# Editing a minibinder against a Streptomyces NUDIX hydrolase

The target, a NUDIX hydrolase from Streptomyces: MSHADTSPLAPPPIRIGGLGLIQDPVGRILMVRPTYTNPKGLFQLPGGGAGEGEPDWEAAVREVREETGLLVTPRRLLVKDWMPPRLHRAAGLNFVYDCGTAPAGTPITLPPGEPPELDKYRWIAPADLDLHCAGYQALRVRAALHARETGTLAELKRGLPIYTAA

The starting binder: DDDDDDDFDFDDQDDLFEDADLDFDDLAIVLEQLAKNLQRAKNAGNRKAIRKIRRYIRRTLRLMAALLEQ

Computed backbone of the complex, before any changes:
Amino acid sequence: MSHADTSPLAPPPIRIGGLGLIQDPVGRILMVRPTYTNPKGLFQLPGGGAGEGEPDWEAAVREVREETGLLVTPRRLLVKDWMPPRLHRAAGLNFVYDCGTAPAGTPITLPPGEPPELDKYRWIAPADLDLHCAGYQALRVRAALHARETGTLAELKRGLPIYTAA
Amino acid sequence: DDDDDDDFDFDDQDDLFEDADLDFDDLAIVLEQLAKNLQRAKNAGNRKAIRKIRRYIRRTLRLMAALLEQ
Repeated sequence: MSHADTSPLAPPPIRIGGLGLIQDPVGRILMVRPTYTNPKGLFQLPGGGAGEGEPDWEAAVREVREETGLLVTPRRLLVKDWMPPRLHRAAGLNFVYDCGTAPAGTPITLPPGEPPELDKYRWIAPADLDLHCAGYQALRVRAALHARETGTLAELKRGLPIYTAA
Repeated sequence: DDDDDDDFDFDDQDDLFEDADLDFDDLAIVLEQLAKNLQRAKNAGNRKAIRKIRRYIRRTLRLMAALLEQ
């Protein structure tokens, strides 16, 4: 037992993200495009960081509403994705929730502001994920789709399964 | 100015930035884009965007400096 690993007063930092998987009736996925630090113009699932004392599923609901205008209910956890630490950023855990299917024609409202934090949304077909997303994000979304279809949970490290199932 | 407060707002945008495997020339392009967006935020009086963009500028400069140490 290591007495230096954690402290209730100063635990090691970890970021917690809540993300929503939302599909349209033909199976496309709702994704959003951040602006400030996104030189390749890539899309990601709506969602964001949990605040102090905020569970990841509540962060998913709040961030989806803020980023898309949609009121969703997290139906089931599909993905736990561990993200390694980077320069000036702690490691993270991103949780993807099944947030259901939005009816055709459902309006999407991006957050206001100039310059906008998000400047576009897109309903992306699964076959087109690699055209619009970073590789690890496309892997994450595909794992979420598989988990939804099979009733399972995907456990990932930066988009790649952590278990050798084959 | 009173601009050295680090904003600890963690979100998925940071993952996209640092995980994109950007080289020095890519980071120079990112820095130029951030400078333009900083001016837009100042013109709009958008204090949240100003703080976030300044944080990203500092991170970009630190990454560029780290690449030069190699």

Every structure and binding outcome here was predicted, and none was measured.

## 1. E18S, A41Y and A44N

Within the binder, these edits greatly decreased predicted affinity for the target. E18, in the first helix, had formed a salt bridge with target R89, which serine cannot replace. In the second helix, A41 had grazed target E114 and P115, and A44 had rested against E114. No reliable binding arrangement emerged, so the cause remained uncertain.

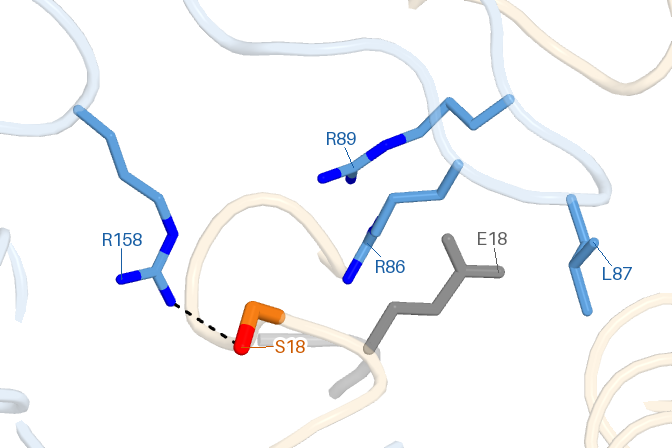
E18S near target R86, R89 and R158, with the old side chain gray, the new one orange and target residues blue. Each close-up shows one of several predicted models, with close polar atoms joined by dashes; some don't hold up in repeat predictions, and the text doesn't count them.

## 2. D14H, K52R and I53R

It would seem from the prediction that these edits left affinity far lower. D14 had lain against target R89, while K52 and I53, in the third helix, had packed against target Y36. K52 had also paired with target E117. Arginine at 53 may have suited the aromatic neighbor poorly, but the candidate could not be placed reliably.

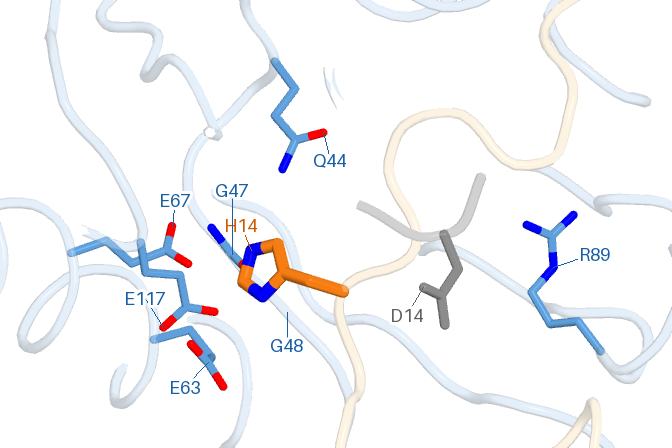
D14H laid onto the earlier pose, near target E67, R89 and E117.

## 3. D19N, Y56L and L63H

With these edits, the binder's predicted hold was essentially unchanged. Neutral N19 gave up the aspartate's salt bridges to target R86 and R158, but the binder shifted and its E18 paired with R158, perhaps compensating. L56 still met target Y36 and T37, and H63 still met target L87. The starting design remained the running best.

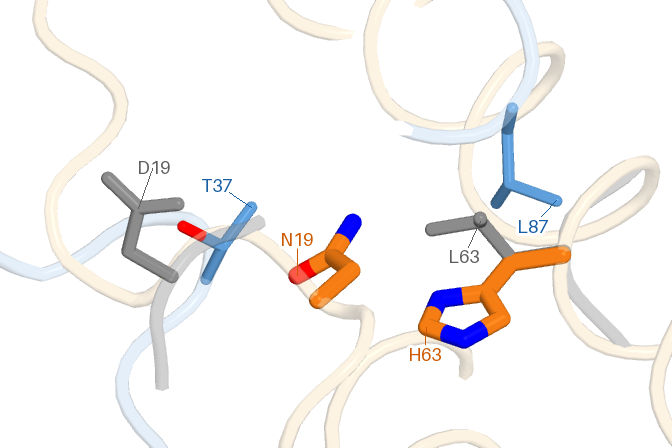
D19N and L63H with target T37 and L87, the old binder laid onto the new pose.

## 4. E18G, A41L and I53K

For these edits, predicted binding was much lower, and no dependable pose was found. Glycine removed the charge facing target R89 and tends to destabilize helices. Leucine added bulk beside target P115, and lysine brought charge to the contact with target Y36. Any of these could have mattered.

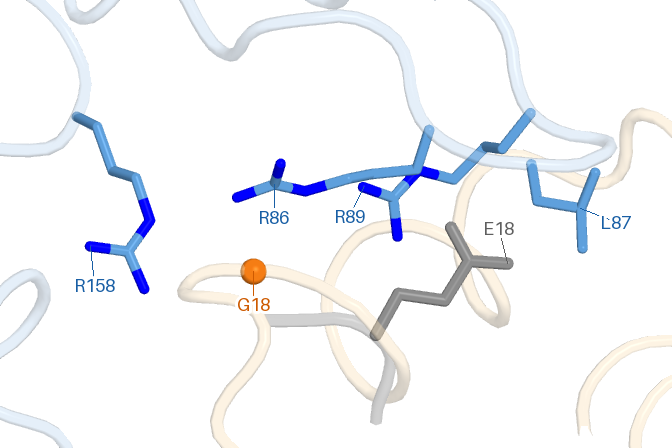
E18G laid onto the earlier pose, near target R86, R89 and R158.

## 5. D9A

D9A did not appreciably alter predicted affinity and was not kept. Neither side chain at this loop position touched the target consistently, which probably explained the indifference.

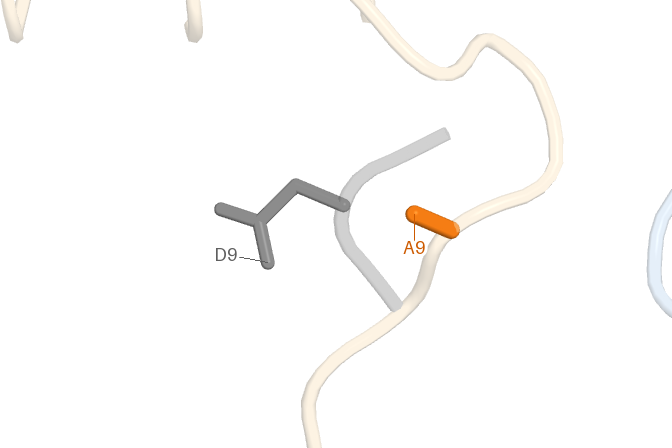
D9A, with no target residue close enough to be drawn.

## 6. L34Y, K52M and Y56N

These edits appeared to leave modelled affinity far lower. All three binder positions had gathered around target Y36, with L34 and Y56 also touching T37. Methionine could not keep the salt bridge to target E117, and asparagine offered less nonpolar surface, though the pose was too uncertain to test either explanation.

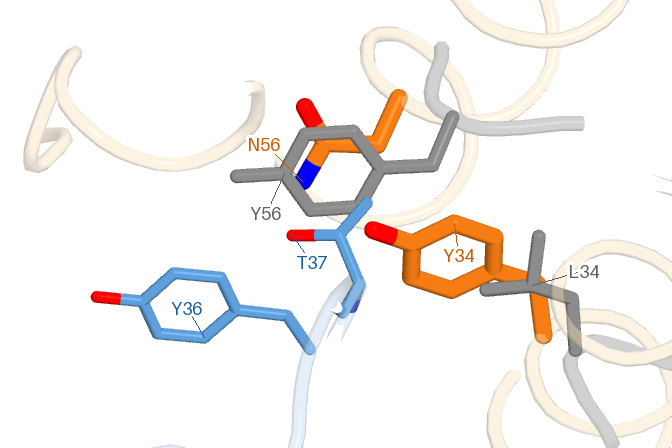
L34Y and Y56N beside target Y36 and T37.

## 7. V30I

With V30I, the computed hold stayed about the same. The larger side chain, in the second helix, kept target P39 and also reached T37. Binder E18 and D19 lost packing elsewhere, possibly offsetting this, and valine was retained.

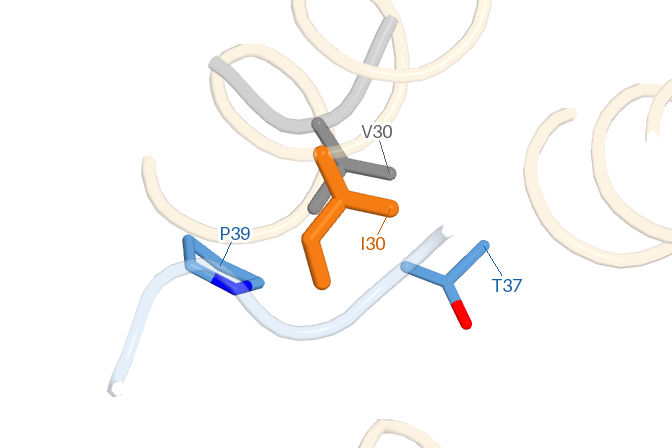
V30I beside target T37 and P39.

## 8. F8N, D19N and L22Y

For these edits, predicted binding was higher, and the candidate became the running best. Loop position 8 had no consistent contact before or after. N19 packed against target M83 and Y136 and hydrogen-bonded through its backbone to R158, which now paired with binder D21. Y22 lay against target K40, whereas leucine had met P39. D19N had also appeared in the neutral third candidate, and no single edit could be credited.

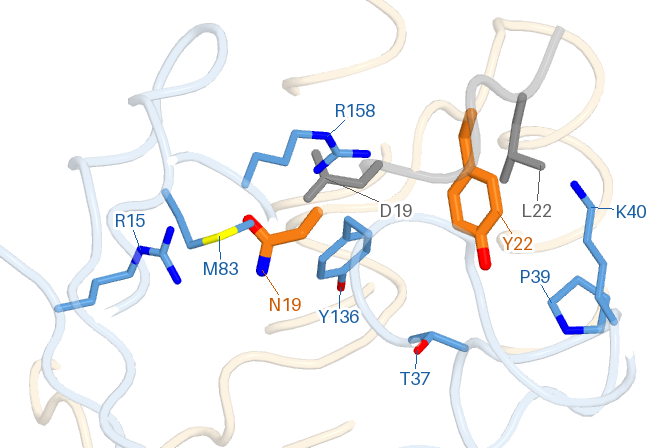
D19N and L22Y among target P39, K40, M83, Y136 and R158.

## 9. A41F, A44D and L67Y

These edits sharply decreased predicted affinity, leaving no credible pose. A41 had packed against target P115 and A44 against E114, while binder L67 had made no lasting contact. Phenylalanine may have crowded the proline, and aspartate may have repelled the glutamate.

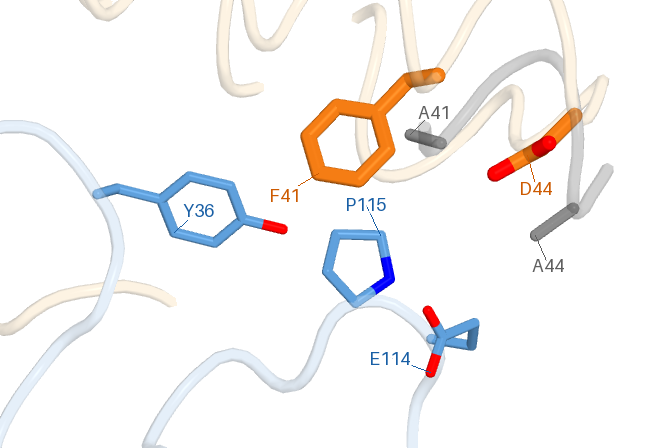
A41F and A44D near target Y36, E114 and P115.

## 10. N37F

It would seem that N37F left predicted affinity higher, and it joined the running best. The asparagine, in the second helix, had only brushed target T35, Y36 and P115, whereas phenylalanine packed against them. Its ring probably filled an underused space between tyrosine and proline, both good partners for an aromatic group.

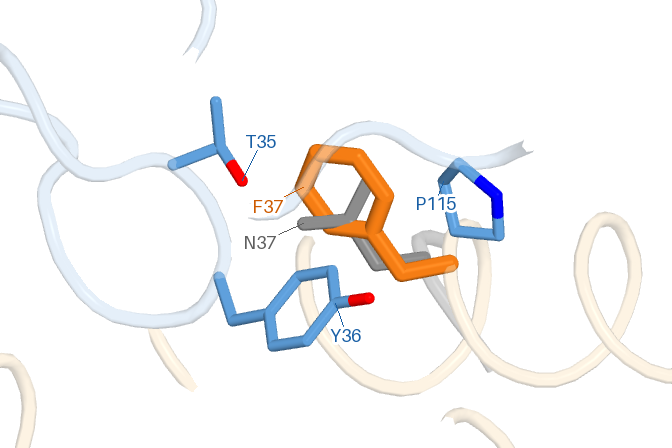
N37F among target T35, Y36 and P115.

## 11. Q13L, D26A and Q33Y

With these edits, the predicted hold loosened. L13 gained contact with target T37, and A26 lost a faint one with target K40. Y33 packed against target Y36, N38 and P39 but gave up the glutamine's hydrogen bonds to the backbone of T35 and Y36. The binder shifted and lost the salt bridge between its E18 and target R89, so new packing may not have repaid the polar losses.

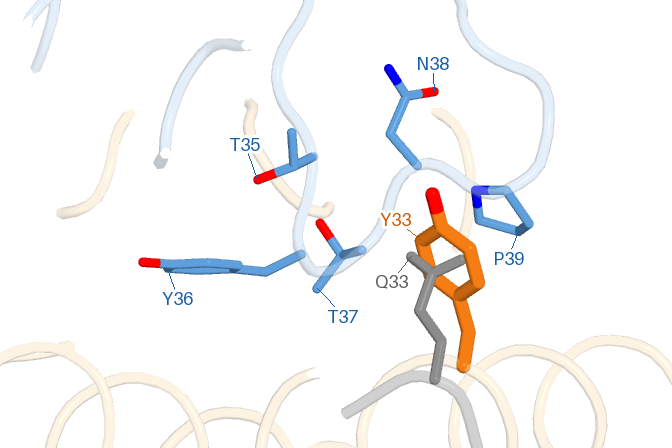
Q33Y beside target T35, Y36, N38 and P39.

## 12. A41L

For A41L alone, computed binding was far lower. Leucine still touched target P115, but binder A44 left target E114, and binder Q33 lost its hydrogen bonds to the target backbone. Extra bulk probably kept the second helix from seating closely, consistent with every earlier candidate that enlarged position 41.

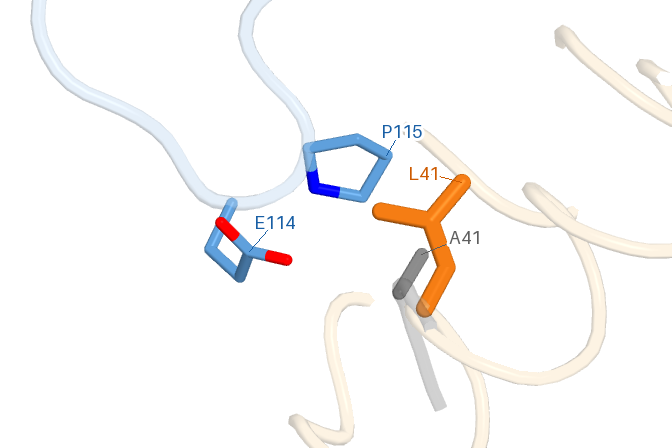
A41L beside target E114 and P115.

## 13. F17I, L34F and Y56F

Within the binder, these edits greatly decreased modelled affinity. I17 still met target T37, and F34 and F56 still met target Y36 and T37. Elsewhere, packing against target L42, M83 and P39 was lost while other contacts formed. The contacts did not clearly explain so large a decline.

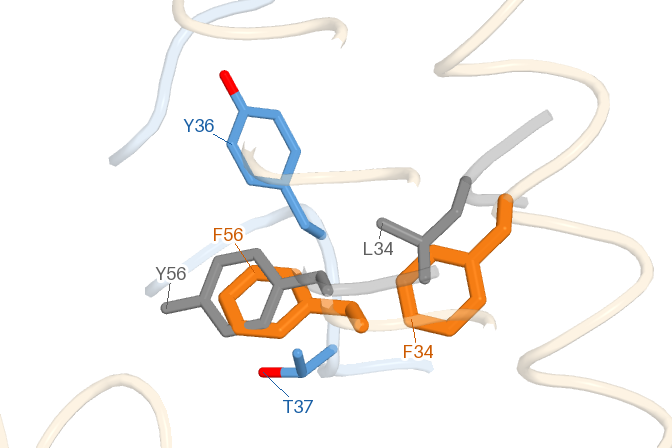
L34F and Y56F beside target Y36 and T37.

## 14. F10Y, F17L and Y56L

These edits appeared to leave predicted affinity higher, and all entered the running best. Loop residue Y10 stayed against target G17, G48 and G49, though it left R15 and I16. L17 kept target T37, and L56 kept Y36 and T37. Binder D12 and Q13 gained hydrogen bonds to target Q44 and T37, respectively. The smaller leucines may have let the first helix settle, but no edit was tested alone.

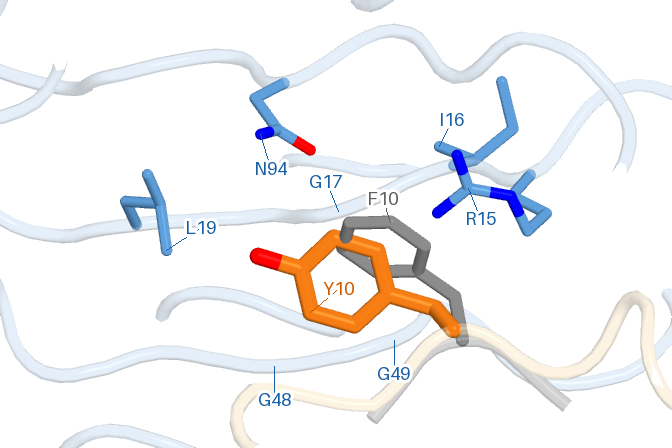
F10Y near target R15, G17, G48 and G49.

## 15. Y22F, R59W and L63K

With these edits, the modelled hold weakened. F22 lacked the hydroxyl that had probably supplied the hydrogen bond to the backbone of target T37. In the third helix, W59 removed a like-charge approach to target R89 but also lost a hydrogen bond to the backbone of R86. K63 scarcely reached target L87, where leucine had packed. The binder shifted, and the edits' separate costs were unknown.

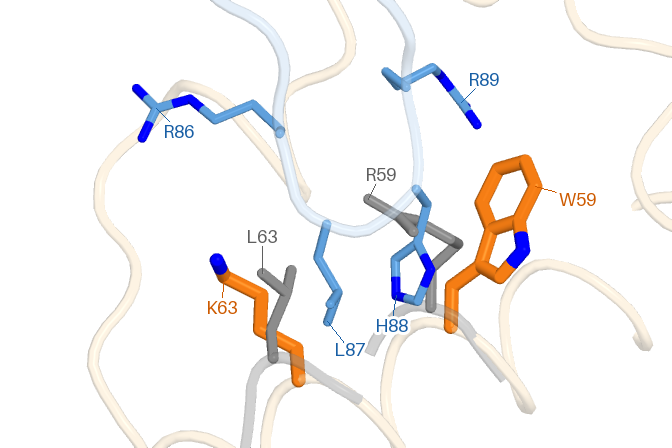
R59W and L63K beside target R86, L87, H88 and R89.

## 16. Y10W

For Y10W, predicted binding was roughly steady, so tyrosine stayed. Tryptophan covered the same target glycines and additionally reached R15 and N94. Binder D15 exchanged salt bridges with target R15 and R89 for a hydrogen bond to Y136, perhaps cancelling any gain.

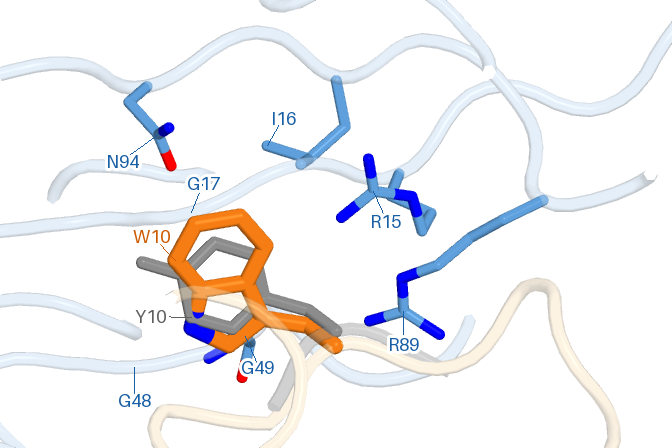
Y10W among target R15, G17, G48, G49 and N94.

## 17. L17K

L17K greatly decreased predicted affinity. Lysine abandoned target T37 for a salt bridge with E67 and a hydrogen bond to the backbone of G47. The binder shifted, its D9 and D12 losing hydrogen bonds to target R89 and Q44. The new charge pair seemingly came at the expense of the wider fit.

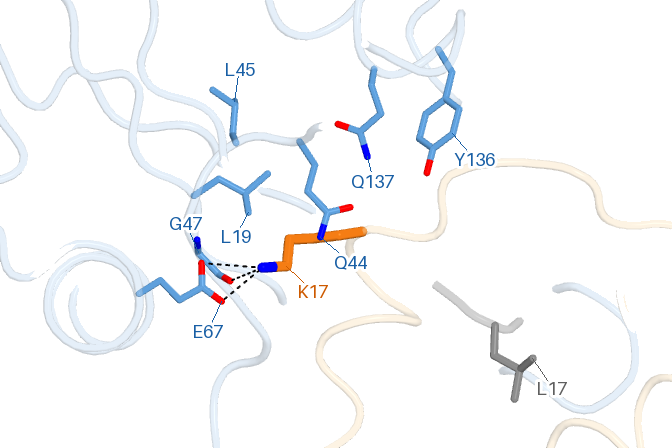
L17K near target Q44, G47 and E67, the old binder laid onto the new pose.

## The resulting design

Candidate 14 was the overall best. It carried F8N, F10Y, F17L, D19N, L22Y, N37F and Y56L, and was predicted, with a confidently modelled interface, to bind far better than the start.

Its sequence: DDDDDDDNDYDDQDDLLENADYDFDDLAIVLEQLAKFLQRAKNAGNRKAIRKIRRLIRRTLRLMAALLEQ

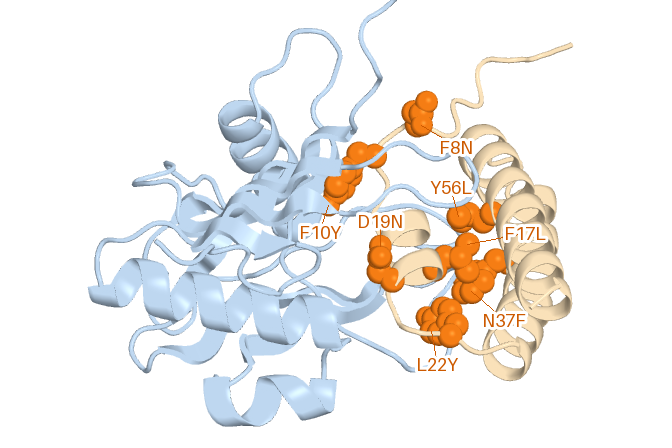
The final complex, with the target pale blue, the binder pale orange and side chains differing from the start as orange spheres.

## What the predictions favored

The predictions favored nonpolar packing around target Y36 and T37, supplied by binder L17, L34, I53 and L56, with F37 reaching across to target P115. Beside that proline, binder position 41 did best as alanine. Binder position 10 accepted aromatic rings against the target's glycines, with no clear gain from tryptophan.

Polar contacts surrounded this core. Binder D15, E18 and D21 paired with target arginines, while binder R40 and K52 paired with target E114 and E117. Binder Y22 and R59 hydrogen-bonded to the target backbone. None of these was isolated as essential.

The clearest things to avoid were bulk at binder position 41 and lysine at 17. Aromatics at 34, positive charge at 53 and removal of the acid at 18 also accompanied large predicted losses, although only in combination with other edits.